Client: The target is the sulfur carrier subunit of molybdopterin synthase from Gammaproteobacteria, a small protein that supplies sulfur for building the molybdenum cofactor. The binder is an antibody Fv, with heavy-chain residues marked H: and light-chain residues marked L:, each chain numbered sequentially.
Target: MAFAMTINVLFFASLKEELGLESMTLDVHDSFCNRAELLELLQNKLGRERIAPLLMENVAIAVNQTIEKADFTVQTGDEVAFLPPITGG
Starting design: VH: EVQLVQSGAEVKKPGESLKISCKGSGYTFTNSSIGWVRQMPGEGLEWLGIIYPFDDYTKYSPSFQGQVTISVDKSINTAYLHWSSLKASDTAMYFCARNPPFRLGEDDDEDDDAPWGQGTLVTVSS VL: EIQMTQSPSTLSASVGDRVTITCRASQSIYDYLAWYQQKPGKAPKLLIYKASTLQSGVPSRFSASGSGTEFTLTISGLQPDDFATYYCQQYLTLPYAFGQGTKVEIK

Folding the sequences together gives this model.
Amino acid sequence: MAFAMTINVLFFASLKEELGLESMTLDVHDSFCNRAELLELLQNKLGRERIAPLLMENVAIAVNQTIEKADFTVQTGDEVAFLPPITGG
Amino acid sequence: EVQLVQSGAEVKKPGESLKISCKGSGYTFTNSSIGWVRQMPGEGLEWLGIIYPFDDYTKYSPSFQGQVTISVDKSINTAYLHWSSLKASDTAMYFCARNPPFRLGEDDDEDDDAPWGQGTLVTVSS
Amino acid sequence: EIQMTQSPSTLSASVGDRVTITCRASQSIYDYLAWYQQKPGKAPKLLIYKASTLQSGVPSRFSASGSGTEFTLTISGLQPDDFATYYCQQYLTLPYAFGQGTKVEIK
């Protein structure tokens, strides 16, 4: 029996504009997640060309408003945000 | 088992409309895309276009832009290829396919390739 | 658009032969290339994806290599079941594209 967690994925600033999508829900089957796994799921749902902006190394991932630099865990209802690099500063 | 089952053969006259279907089963329909491929009699494969059922994102081959419409009905896991006005040159076999697999994760327990529908023969003659 | 060119268009061979089919892309597609087999009246069947990865259930006599713009499909020890038409497909960028096909016939 497959167990899935439903997370809320958010795309901020230029990423939202480039994707034409502000948010979506995503089912993941392992509470242990990383960037590569999220990107693979998004690629299959949206298409590699469309998610190309997310593939940039300087795009950050935040889980419940905390920046994650490595593997992380999720549960249903968690917010996972993709953030573009800060250009000011 | 992942399957794509297409609607049956069609015999039509020029100017008539037609909508052929491709029903997916055995997987989460919104987790991948459906592509359409044409094969004219005795010829090779031609890519027509693709749709991502999640949000209906659709791209067409430039050669077919404006000539056909690709759509989905997510409530019945079905993709469509639609002509508003058929031409004799539309006579061909039409395939749908989940295209191509990059990595399907745990969904490689079938001994199958990325599945294709069985094809729909469309014959348009005056 | 990326154009895909296959060679040869037709290949005559005998059971047991080693055959090689070549596919060339008009610009780099890295390893985003698939190979398909199609028999008359049937849908194509995926053999190879990611340029060299054998699809599950495909016999080990099929192999493939290449990256960038040049790709090959090799059948070592051709069997009766292998007489068919073979297509390459690029799937790096939309619109996707197939090669013209290579028909492998009995000599």
């Amino acid at each position: 029996m497959a167990f899935a967690m439903t997370i809320n994925v958010l795309f901020f600033a230029s990423l939202k504009e480039e994707l034409g999508l502000e948010s979506m829900t995503l089912d993941v089957h392992d509470s242990f997640c990383n960037r590569a796994e999220l990107l693979e799921l998004l690629q299959n749902k949206l298409g590699r060309e469309r998610i190309a902006p997310l593939l940039m190394e300087n795009v950050a991932i935040a889980v419940n408003q905390t920046i994650e630099k490595a593997d992380f865990t999720v549960q249903t209802g968690d917010e996972v945000a993709f953030l573009p690099p800060i250009t000011g500063g | 088992e992942v399957q794509l089952v297409q609607s049956g053969a069609e015999v039509k006259k020029p100017g008539e409309s037609l909508k052929i279907s491709c029903k997916g089963s055995g997987y989460t329909f919104t987790n991948s895309s459906i592509g359409w491929v044409r094969q004219m009699p005795g010829e090779g494969l031609e890519w027509l276009g693709i749709i991502y059922p999640f949000d209906d994102y659709t791209k067409y081959s430039p050669s077919f832009q404006g000539q056909v419409t690709i759509s989905v009905d997510k409530s019945i896991n079905t993709a469509y290829l639609h002509w508003s006005s058929l031409k004799a040159s539309d006579t061909a076999m039409y395939f749908c396919a989940r295209n191509p697999p990059f990595r399907l994760g745990e969904d490689d327990d079938e001994d199958d390739d990325a599945p294709w529908g069985q094809g729909t023969l469309v014959t348009v003659s005056s | 658009e990326i154009q895909m060119t296959q060679s040869p268009s037709t290949l005559s061979a005998s059971v047991g032969d080693r055959v090689t089919i070549t596919c060339r892309a008009s610009q780099s597609i890295y390893d985003y290339l698939a190979w398909y087999q199609q028999k008359p009246g049937k849908a194509p069947k995926l053999l190879i994806y990611k340029a060299s990865t054998l699809q599950s259930g495909v016999p080990s006599r099929f192999s493939a290599s290449g990256s960038g713009t040049e790709f090959t499909l090799t059948i070592s020890g051709l069997q009766p079941d292998d007489f068919a038409t073979y297509y390459c497909q690029q799937y790096l960028t939309l619109p996707y594209a197939f090669g013209q096909g290579t028909k492998v016939e009995i000599k």
How does the starting design sit?

Consultant: It sits mainly on the target helix spanning Glu40 to Arg50, with the neighboring strand at Ser23 to Thr25 alongside. In the heavy chain, H:Thr30 and H:Asn31 hydrogen-bond to target Lys45, H:Tyr52 covers Leu46 and Gly47, and H:Phe54 rests against Met24, Lys45 and Leu46. H:Asp55 forms a salt bridge with Arg50, H:Tyr57 lies against that same arginine, and H:Arg103 pairs with Glu40. In the light chain, L:Tyr32 contacts Arg48, while the backbones of L:Leu92 and L:Leu94 hydrogen-bond to Arg48 and Glu49. All these structures, and every outcome below, are computed from modelled interfaces; none is an experimental result.

Client: Trial 1 combines H:Phe54→Gln in CDR-H2 with L:Thr93→Leu in CDR-L3. What happens?

Consultant: The pair is predicted to bind far worse, so the baseline stays. H:Phe54 covers Met24, Lys45 and Leu46, whereas L:Thr93 only grazes Arg48 and Glu49. The variant's own placement is uncertain, but polar glutamine probably suits the greasy part of this patch less well than an aromatic ring.

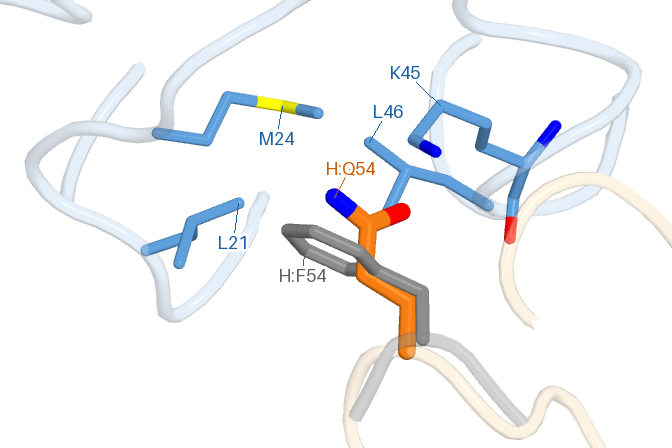
H:Phe54→Gln near target Met24, Lys45 and Leu46, laid onto the baseline pose, with the old side chain gray, the new one orange and target residues blue. Dashes in these pictures mark polar contacts in a single prediction; the text follows the consensus of the predictions, so the two can differ.

Client: In trial 2, H:Phe54→Arg comes with its neighbor, H:Asp55→Leu.

Consultant: A large predicted loss, and neither mutation is kept. Arginine puts a positive charge where H:Phe54 meets Lys45, and leucine cannot keep H:Asp55's salt bridge with Arg50. Both changes plausibly hurt, though the model gives no reliable view of the new contacts.

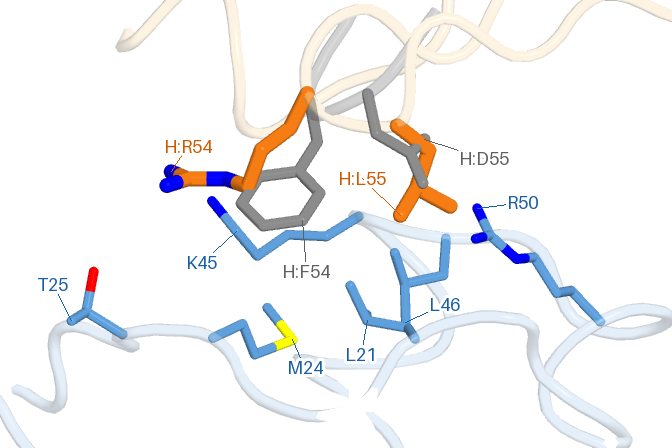
H:Phe54→Arg and H:Asp55→Leu near target Met24, Lys45, Leu46 and Arg50, laid onto the baseline pose.

Client: Trial 3 pairs H:Asn31→Asp in CDR-H1 with H:Phe54→Met.

Consultant: This is a poorer predicted binder, and the baseline is unchanged. Methionine is greasy but has no ring, which may be why it replaces H:Phe54 badly. H:Asn31 starts with a hydrogen bond to Lys45; an aspartate there should suit the lysine's charge, so its part in the loss is unclear.

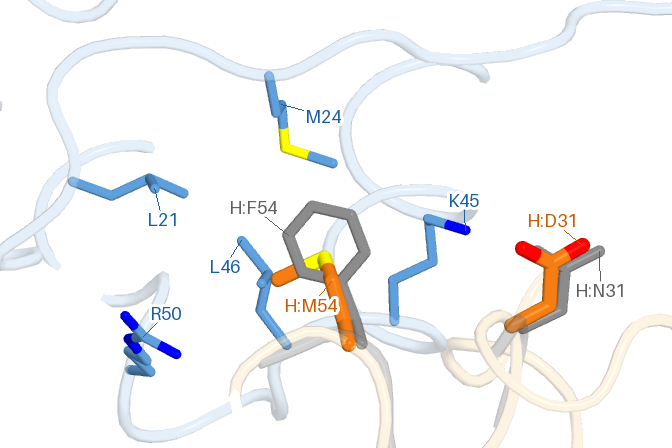
H:Asn31→Asp and H:Phe54→Met near target Met24, Lys45 and Leu46, laid onto the baseline pose.

Client: Trial 4 is H:Asp56→Ser in CDR-H2 plus L:Thr93→Phe.

Consultant: Predicted binding hardly moves, so the baseline stands. Position H:56 has no lasting contact before or after, and L:Phe93 gives up the threonine's light touch on Arg48 and Glu49. Elsewhere, H:Tyr57 gains a hydrogen bond to Glu49 while L:Leu94 loses its backbone one to the same residue, which may roughly cancel.

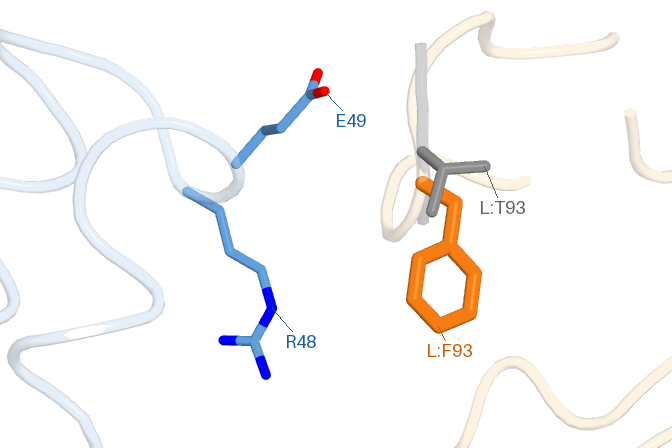
L:Thr93→Phe near target Arg48 and Glu49.

Client: Trial 5 returns to H:Phe54→Gln, now with H:Tyr57→Phe.

Consultant: It is predicted to bind much more weakly, and the baseline holds. H:Tyr57 lies against Arg50, and phenylalanine keeps its ring but not its hydroxyl. Glutamine at H:54 again replaces an aromatic with a polar chain, a likely contributor, but the trial cannot divide the blame.

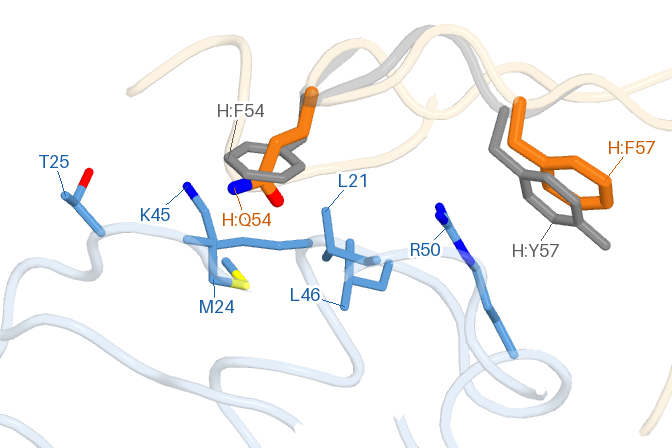
H:Phe54→Gln and H:Tyr57→Phe near target Met24, Lys45, Leu46 and Arg50, laid onto the baseline pose.

Client: Trial 6 takes H:Ser32→Gly in CDR-H1 and H:Arg103→Phe in CDR-H3.

Consultant: The result is a predicted loss, so neither carries forward. H:Arg103 pairs with oppositely charged Glu40, and an uncharged phenylalanine cannot, which may explain the drop. H:Ser32 makes only marginal contact with Asn44.

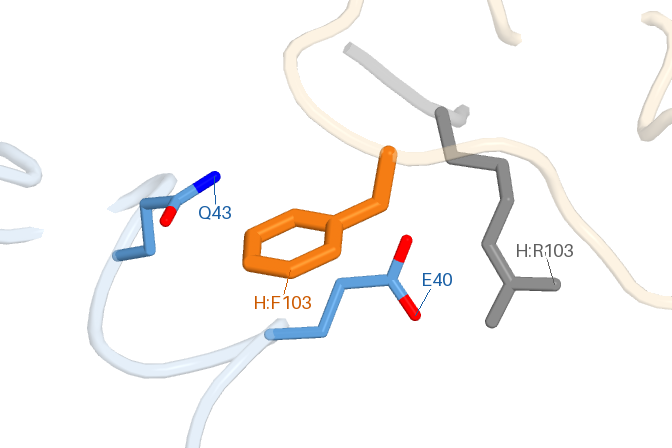
H:Arg103→Phe near target Glu40 and Gln43, laid onto the baseline pose.

Client: Trial 7 joins H:Phe102→Asn in CDR-H3 to L:Leu94→His in CDR-L3.

Consultant: Binding is predicted to be far worse, and the baseline remains. H:Phe102 merely brushes Gln43 and Asn44, but L:Leu94 both covers Glu49 and hydrogen-bonds to it through its backbone. Histidine is more polar than leucine and may fit there less well; with no trustworthy placement, that stays tentative.

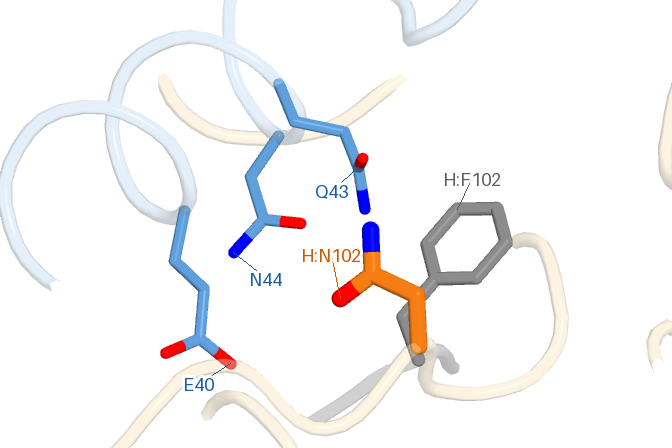
H:Phe102→Asn near target Glu40, Gln43 and Asn44, laid onto the baseline pose.

Client: Trial 8 has H:Thr30→Asp in CDR-H1 and L:Leu94→Ile.

Consultant: This pair is predicted to bind better and becomes the new baseline. H:Asp30 keeps the backbone hydrogen bond to Lys45 and adds a salt bridge, a natural match of opposite charges. L:Ile94 keeps both of leucine's contacts with Glu49. H:Arg103 lets go of Glu40, yet the prediction still improves. The two mutations are not separated.

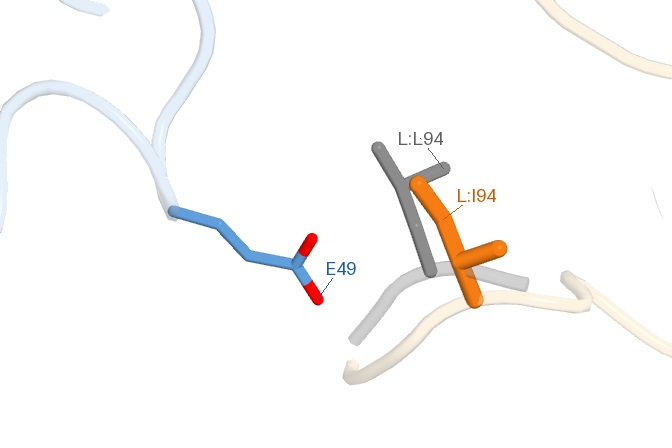
L:Leu94→Ile near target Glu49.

Client: Trial 9 adds H:Phe54→Tyr and L:Tyr32→Asp, the latter in CDR-L1.

Consultant: A further predicted gain, and both mutations join the baseline. H:Tyr54 keeps an aromatic ring against Met24, Lys45 and Leu46, while L:Asp32 replaces tyrosine's contact with Arg48 by a salt bridge, again pairing opposite charges. The pose also shifts: H:Tyr52 reaches Asn44, H:Phe102 settles against Gln43 and Arg48, and L:Leu92 loses its hydrogen bond to Arg48. Credit is therefore shared.

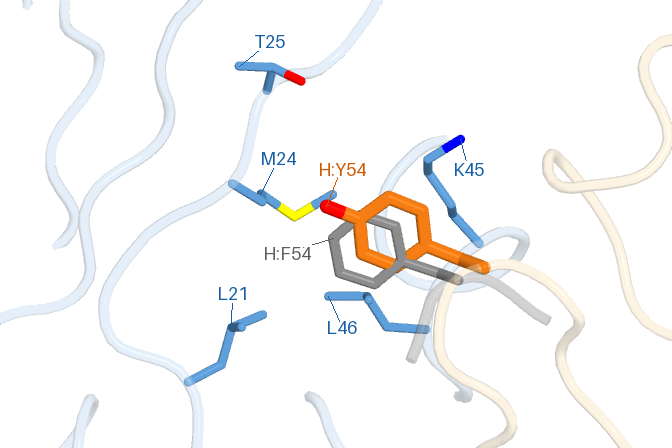
H:Phe54→Tyr near target Met24, Lys45 and Leu46.

Client: Trial 10 changes H:Asp30→Tyr and H:Tyr52→Lys.

Consultant: It is a much poorer predicted binder, so the baseline stays. Tyrosine removes the negative charge facing Lys45. Lysine replaces the aromatic ring that H:Tyr52 lays over Asn44, Leu46 and Gly47, and brings a positive charge to a surface already rich in them. Either could plausibly do harm.

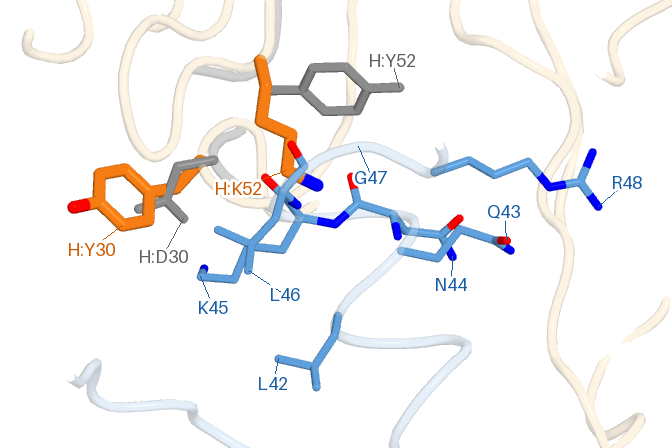
H:Asp30→Tyr and H:Tyr52→Lys near target Asn44, Lys45, Leu46 and Gly47, laid onto the baseline pose.

Client: In trial 11, H:Tyr57→Asp is tried with H:Leu104→Trp in CDR-H3.

Consultant: The prediction is worse, and the baseline is kept. H:Asp57 loses tyrosine's contact with Arg50 and just skims Leu46; a small charged chain probably cannot replace the ring's surface. Position H:104 has no stable contact either way. H:Tyr52 also loses Asn44, and L:Ile94 its backbone hydrogen bond to Glu49.

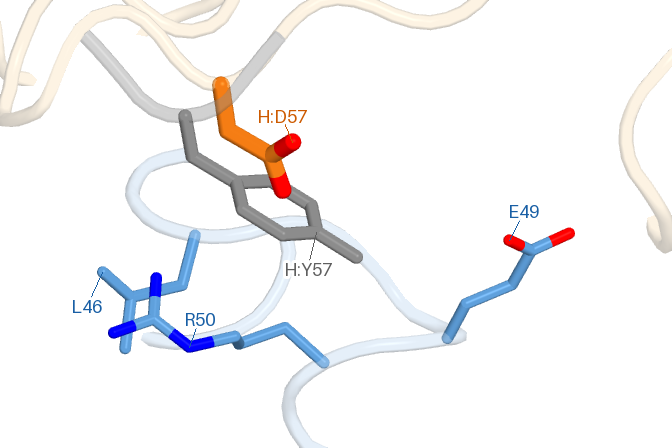
H:Tyr57→Asp near target Leu46, Glu49 and Arg50.

Client: Trial 12 tests H:Asn31→Asp again, this time with H:Tyr52→Phe.

Consultant: The variant is predicted to bind more weakly, so nothing changes in the baseline. H:Asp31 trades its hydrogen bond to Lys45 for a salt bridge, and H:Phe52 still covers Leu46 and Gly47 but drops Asn44. H:Tyr54 gains Leu21, while L:Tyr91 loses a backbone hydrogen bond to Arg48. Losing the tyrosine hydroxyl may matter, but these mixed contacts do not settle the cause.

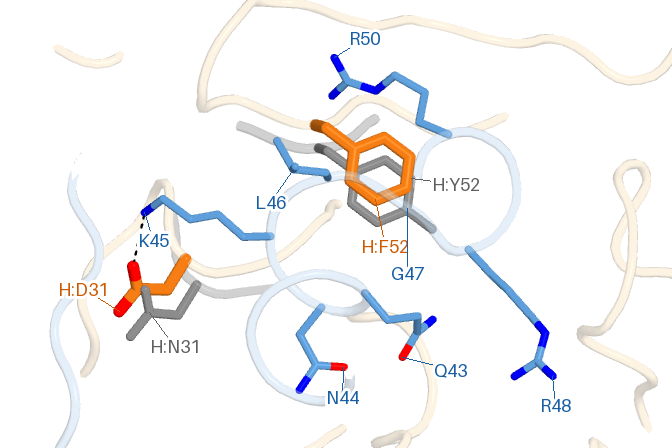
H:Asn31→Asp and H:Tyr52→Phe near target Asn44, Lys45, Leu46 and Gly47.

Client: Trial 13 alters neighbors in CDR-H1, H:Asp30→Ser and H:Asn31→Arg.

Consultant: A large predicted loss; the baseline is untouched. H:Ser30 has no charge to pair with Lys45 and scarcely meets it. H:Arg31 holds Lys45 only backbone to backbone, and its positive charge probably repels the lysine. The pose shifts as well.

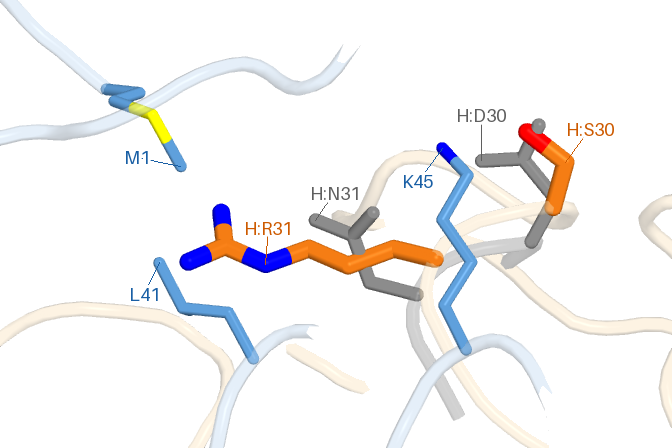
H:Asp30→Ser and H:Asn31→Arg near target Lys45.

Client: Trial 14 brings H:Ser33→Gly in CDR-H1 and H:Tyr57→Trp.

Consultant: The pair is a better predicted binder, and both mutations enter the baseline. H:Trp57 spreads over Glu49 as well as Arg50, likely thanks to its larger aromatic surface. H:Gly33 touches Asn44 as faintly as serine did. H:Asn31 gains a backbone-to-backbone hydrogen bond with Lys45, so tryptophan cannot claim all the credit.

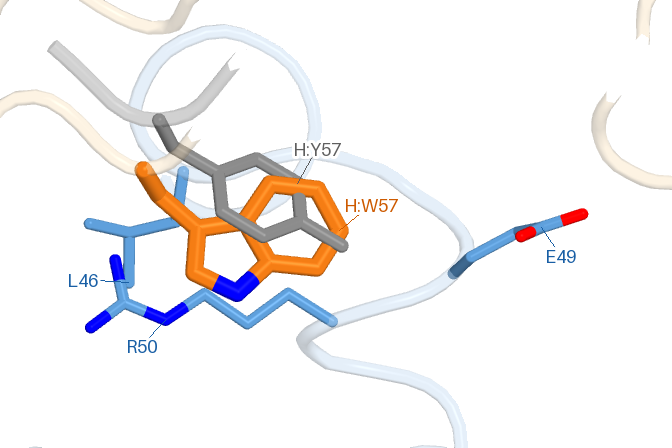
H:Tyr57→Trp near target Leu46, Glu49 and Arg50.

Client: Trial 15 makes H:Arg103→Leu and H:Asp108→Lys, both in CDR-H3.

Consultant: No real change is predicted, and the baseline stays. H:Arg103 no longer has a stable contact to lose; H:Leu103 finds Asn44, but H:Asn31 loses its backbone-to-backbone bond with Lys45. H:Lys108 touches nothing consistently, like the aspartate before it.

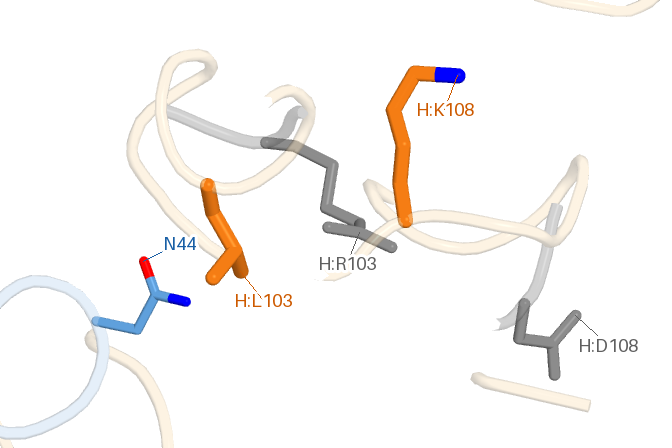
H:Arg103→Leu and H:Asp108→Lys near target Asn44.

Client: Trial 16 keeps H:Arg103→Leu but couples it with H:Pro101→Phe.

Consultant: The prediction is level with the baseline, which stands. H:Phe101 gains Arg48 just as H:Phe102 loses it, so one aromatic seems to stand in for the other. H:Leu103 only skirts Glu40, and H:Asn31 again loses its backbone-to-backbone bond with Lys45.

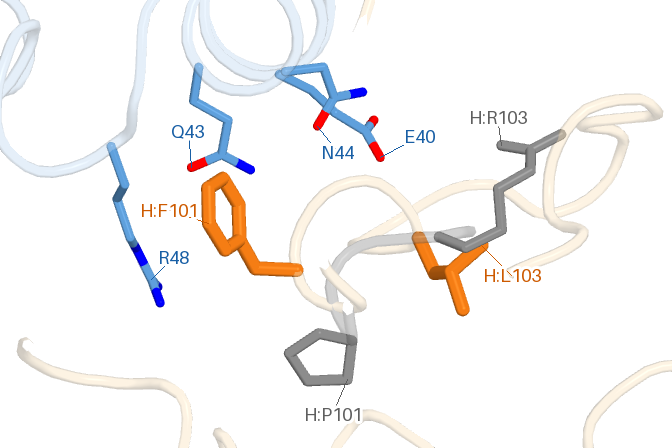
H:Pro101→Phe and H:Arg103→Leu near target Glu40, Asn44 and Arg48, with the old binder laid onto the new pose.

Client: Trial 17 sets H:Pro101→Phe beside L:Thr53→Lys in CDR-L2.

Consultant: Predicted binding is essentially unchanged, and neither mutation is adopted. Neither position has a stable target contact before or after, which fits the flat result. H:Leu104 does gain contact with Glu40, without a visible benefit.

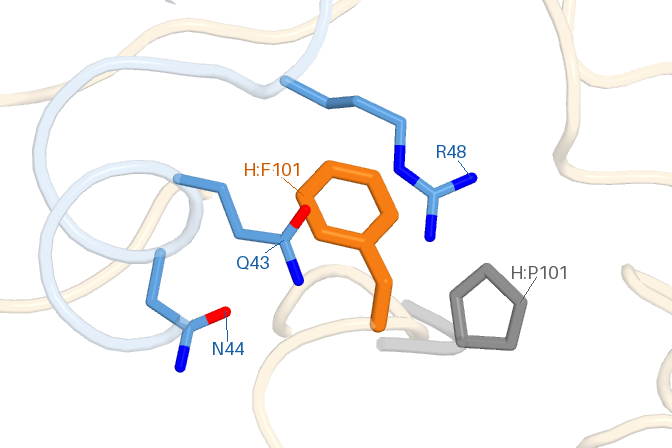
H:Pro101→Phe near target Gln43, Asn44 and Arg48, with the old binder laid onto the new pose.

Client: Trial 18 is H:Glu106→Met in CDR-H3 with L:Tyr91→Pro in CDR-L3.

Consultant: It is predicted to bind about as well as the baseline, which stays. Methionine removes a negative charge sitting near Glu40, and L:Pro91 gains a backbone hydrogen bond to Arg48. H:Asn99 also gains a side-chain hydrogen bond to the backbone of Asn44. Why these apparent improvements add nothing is not clear from the contacts.

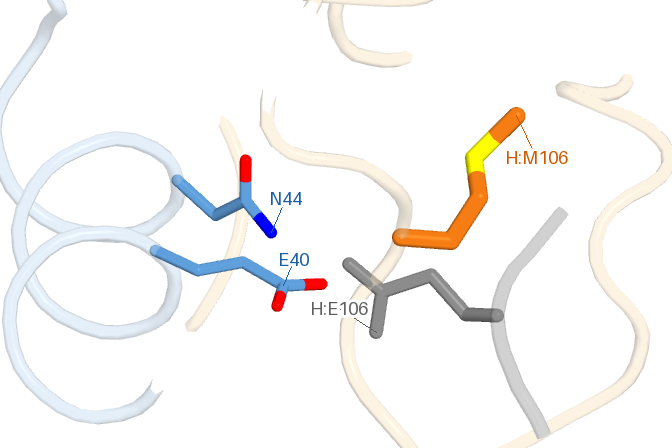
H:Glu106→Met near target Glu40 and Asn44.

Client: Which design is the overall best?

Consultant: The baseline set in trial 14, with H:Thr30→Asp, H:Ser33→Gly, H:Phe54→Tyr, H:Tyr57→Trp, L:Tyr32→Asp and L:Leu94→Ile. It is predicted to bind far better than the starting design, though confidence in its modelled interface is only moderate.
Best design: VH: EVQLVQSGAEVKKPGESLKISCKGSGYTFDNSGIGWVRQMPGEGLEWLGIIYPYDDWTKYSPSFQGQVTISVDKSINTAYLHWSSLKASDTAMYFCARNPPFRLGEDDDEDDDAPWGQGTLVTVSS VL: EIQMTQSPSTLSASVGDRVTITCRASQSIYDDLAWYQQKPGKAPKLLIYKASTLQSGVPSRFSASGSGTEFTLTISGLQPDDFATYYCQQYLTIPYAFGQGTKVEIK

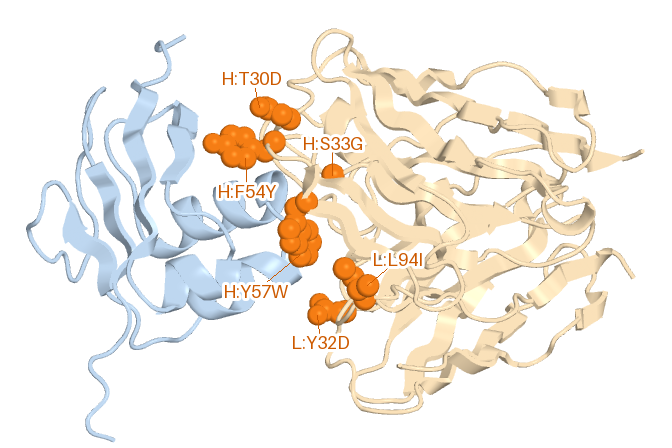
The whole final complex, with the target pale blue, the binder pale orange and the side chains that differ from the start shown as orange spheres.

Client: What does this target want from a binder?

Consultant: The predictions favor aromatic rings in CDR-H2 and negative charges facing the target's basic residues. At H:54, tyrosine and phenylalanine suit Met24, Lys45 and Leu46, while every trial with glutamine, arginine or methionine there loses. At H:52, tyrosine is favored over Leu46 and Gly47; lysine and phenylalanine both appear in losing pairs. At H:57, tryptophan is the preferred ring against Glu49 and Arg50, and aspartate does poorly.

For charge, the predictions favor aspartate at H:30 facing Lys45 and at L:32 facing Arg48, and keeping H:Asp55 opposite Arg50. Charge alone is not enough: H:31 looks best left as asparagine, since aspartate and arginine both come with losses. At L:94, a greasy isoleucine or leucine beside Glu49 looks safer than histidine.

Much of CDR-H3 seems more tolerant. Changes at H:101, H:106 and H:108 bring no predicted gain, and H:103 matters less once its link to Glu40 is gone. What to avoid is added positive charge near Lys45, and polar or small charged chains where a ring covers the helix. Because the mutations come in pairs, each of these single-position lessons remains provisional.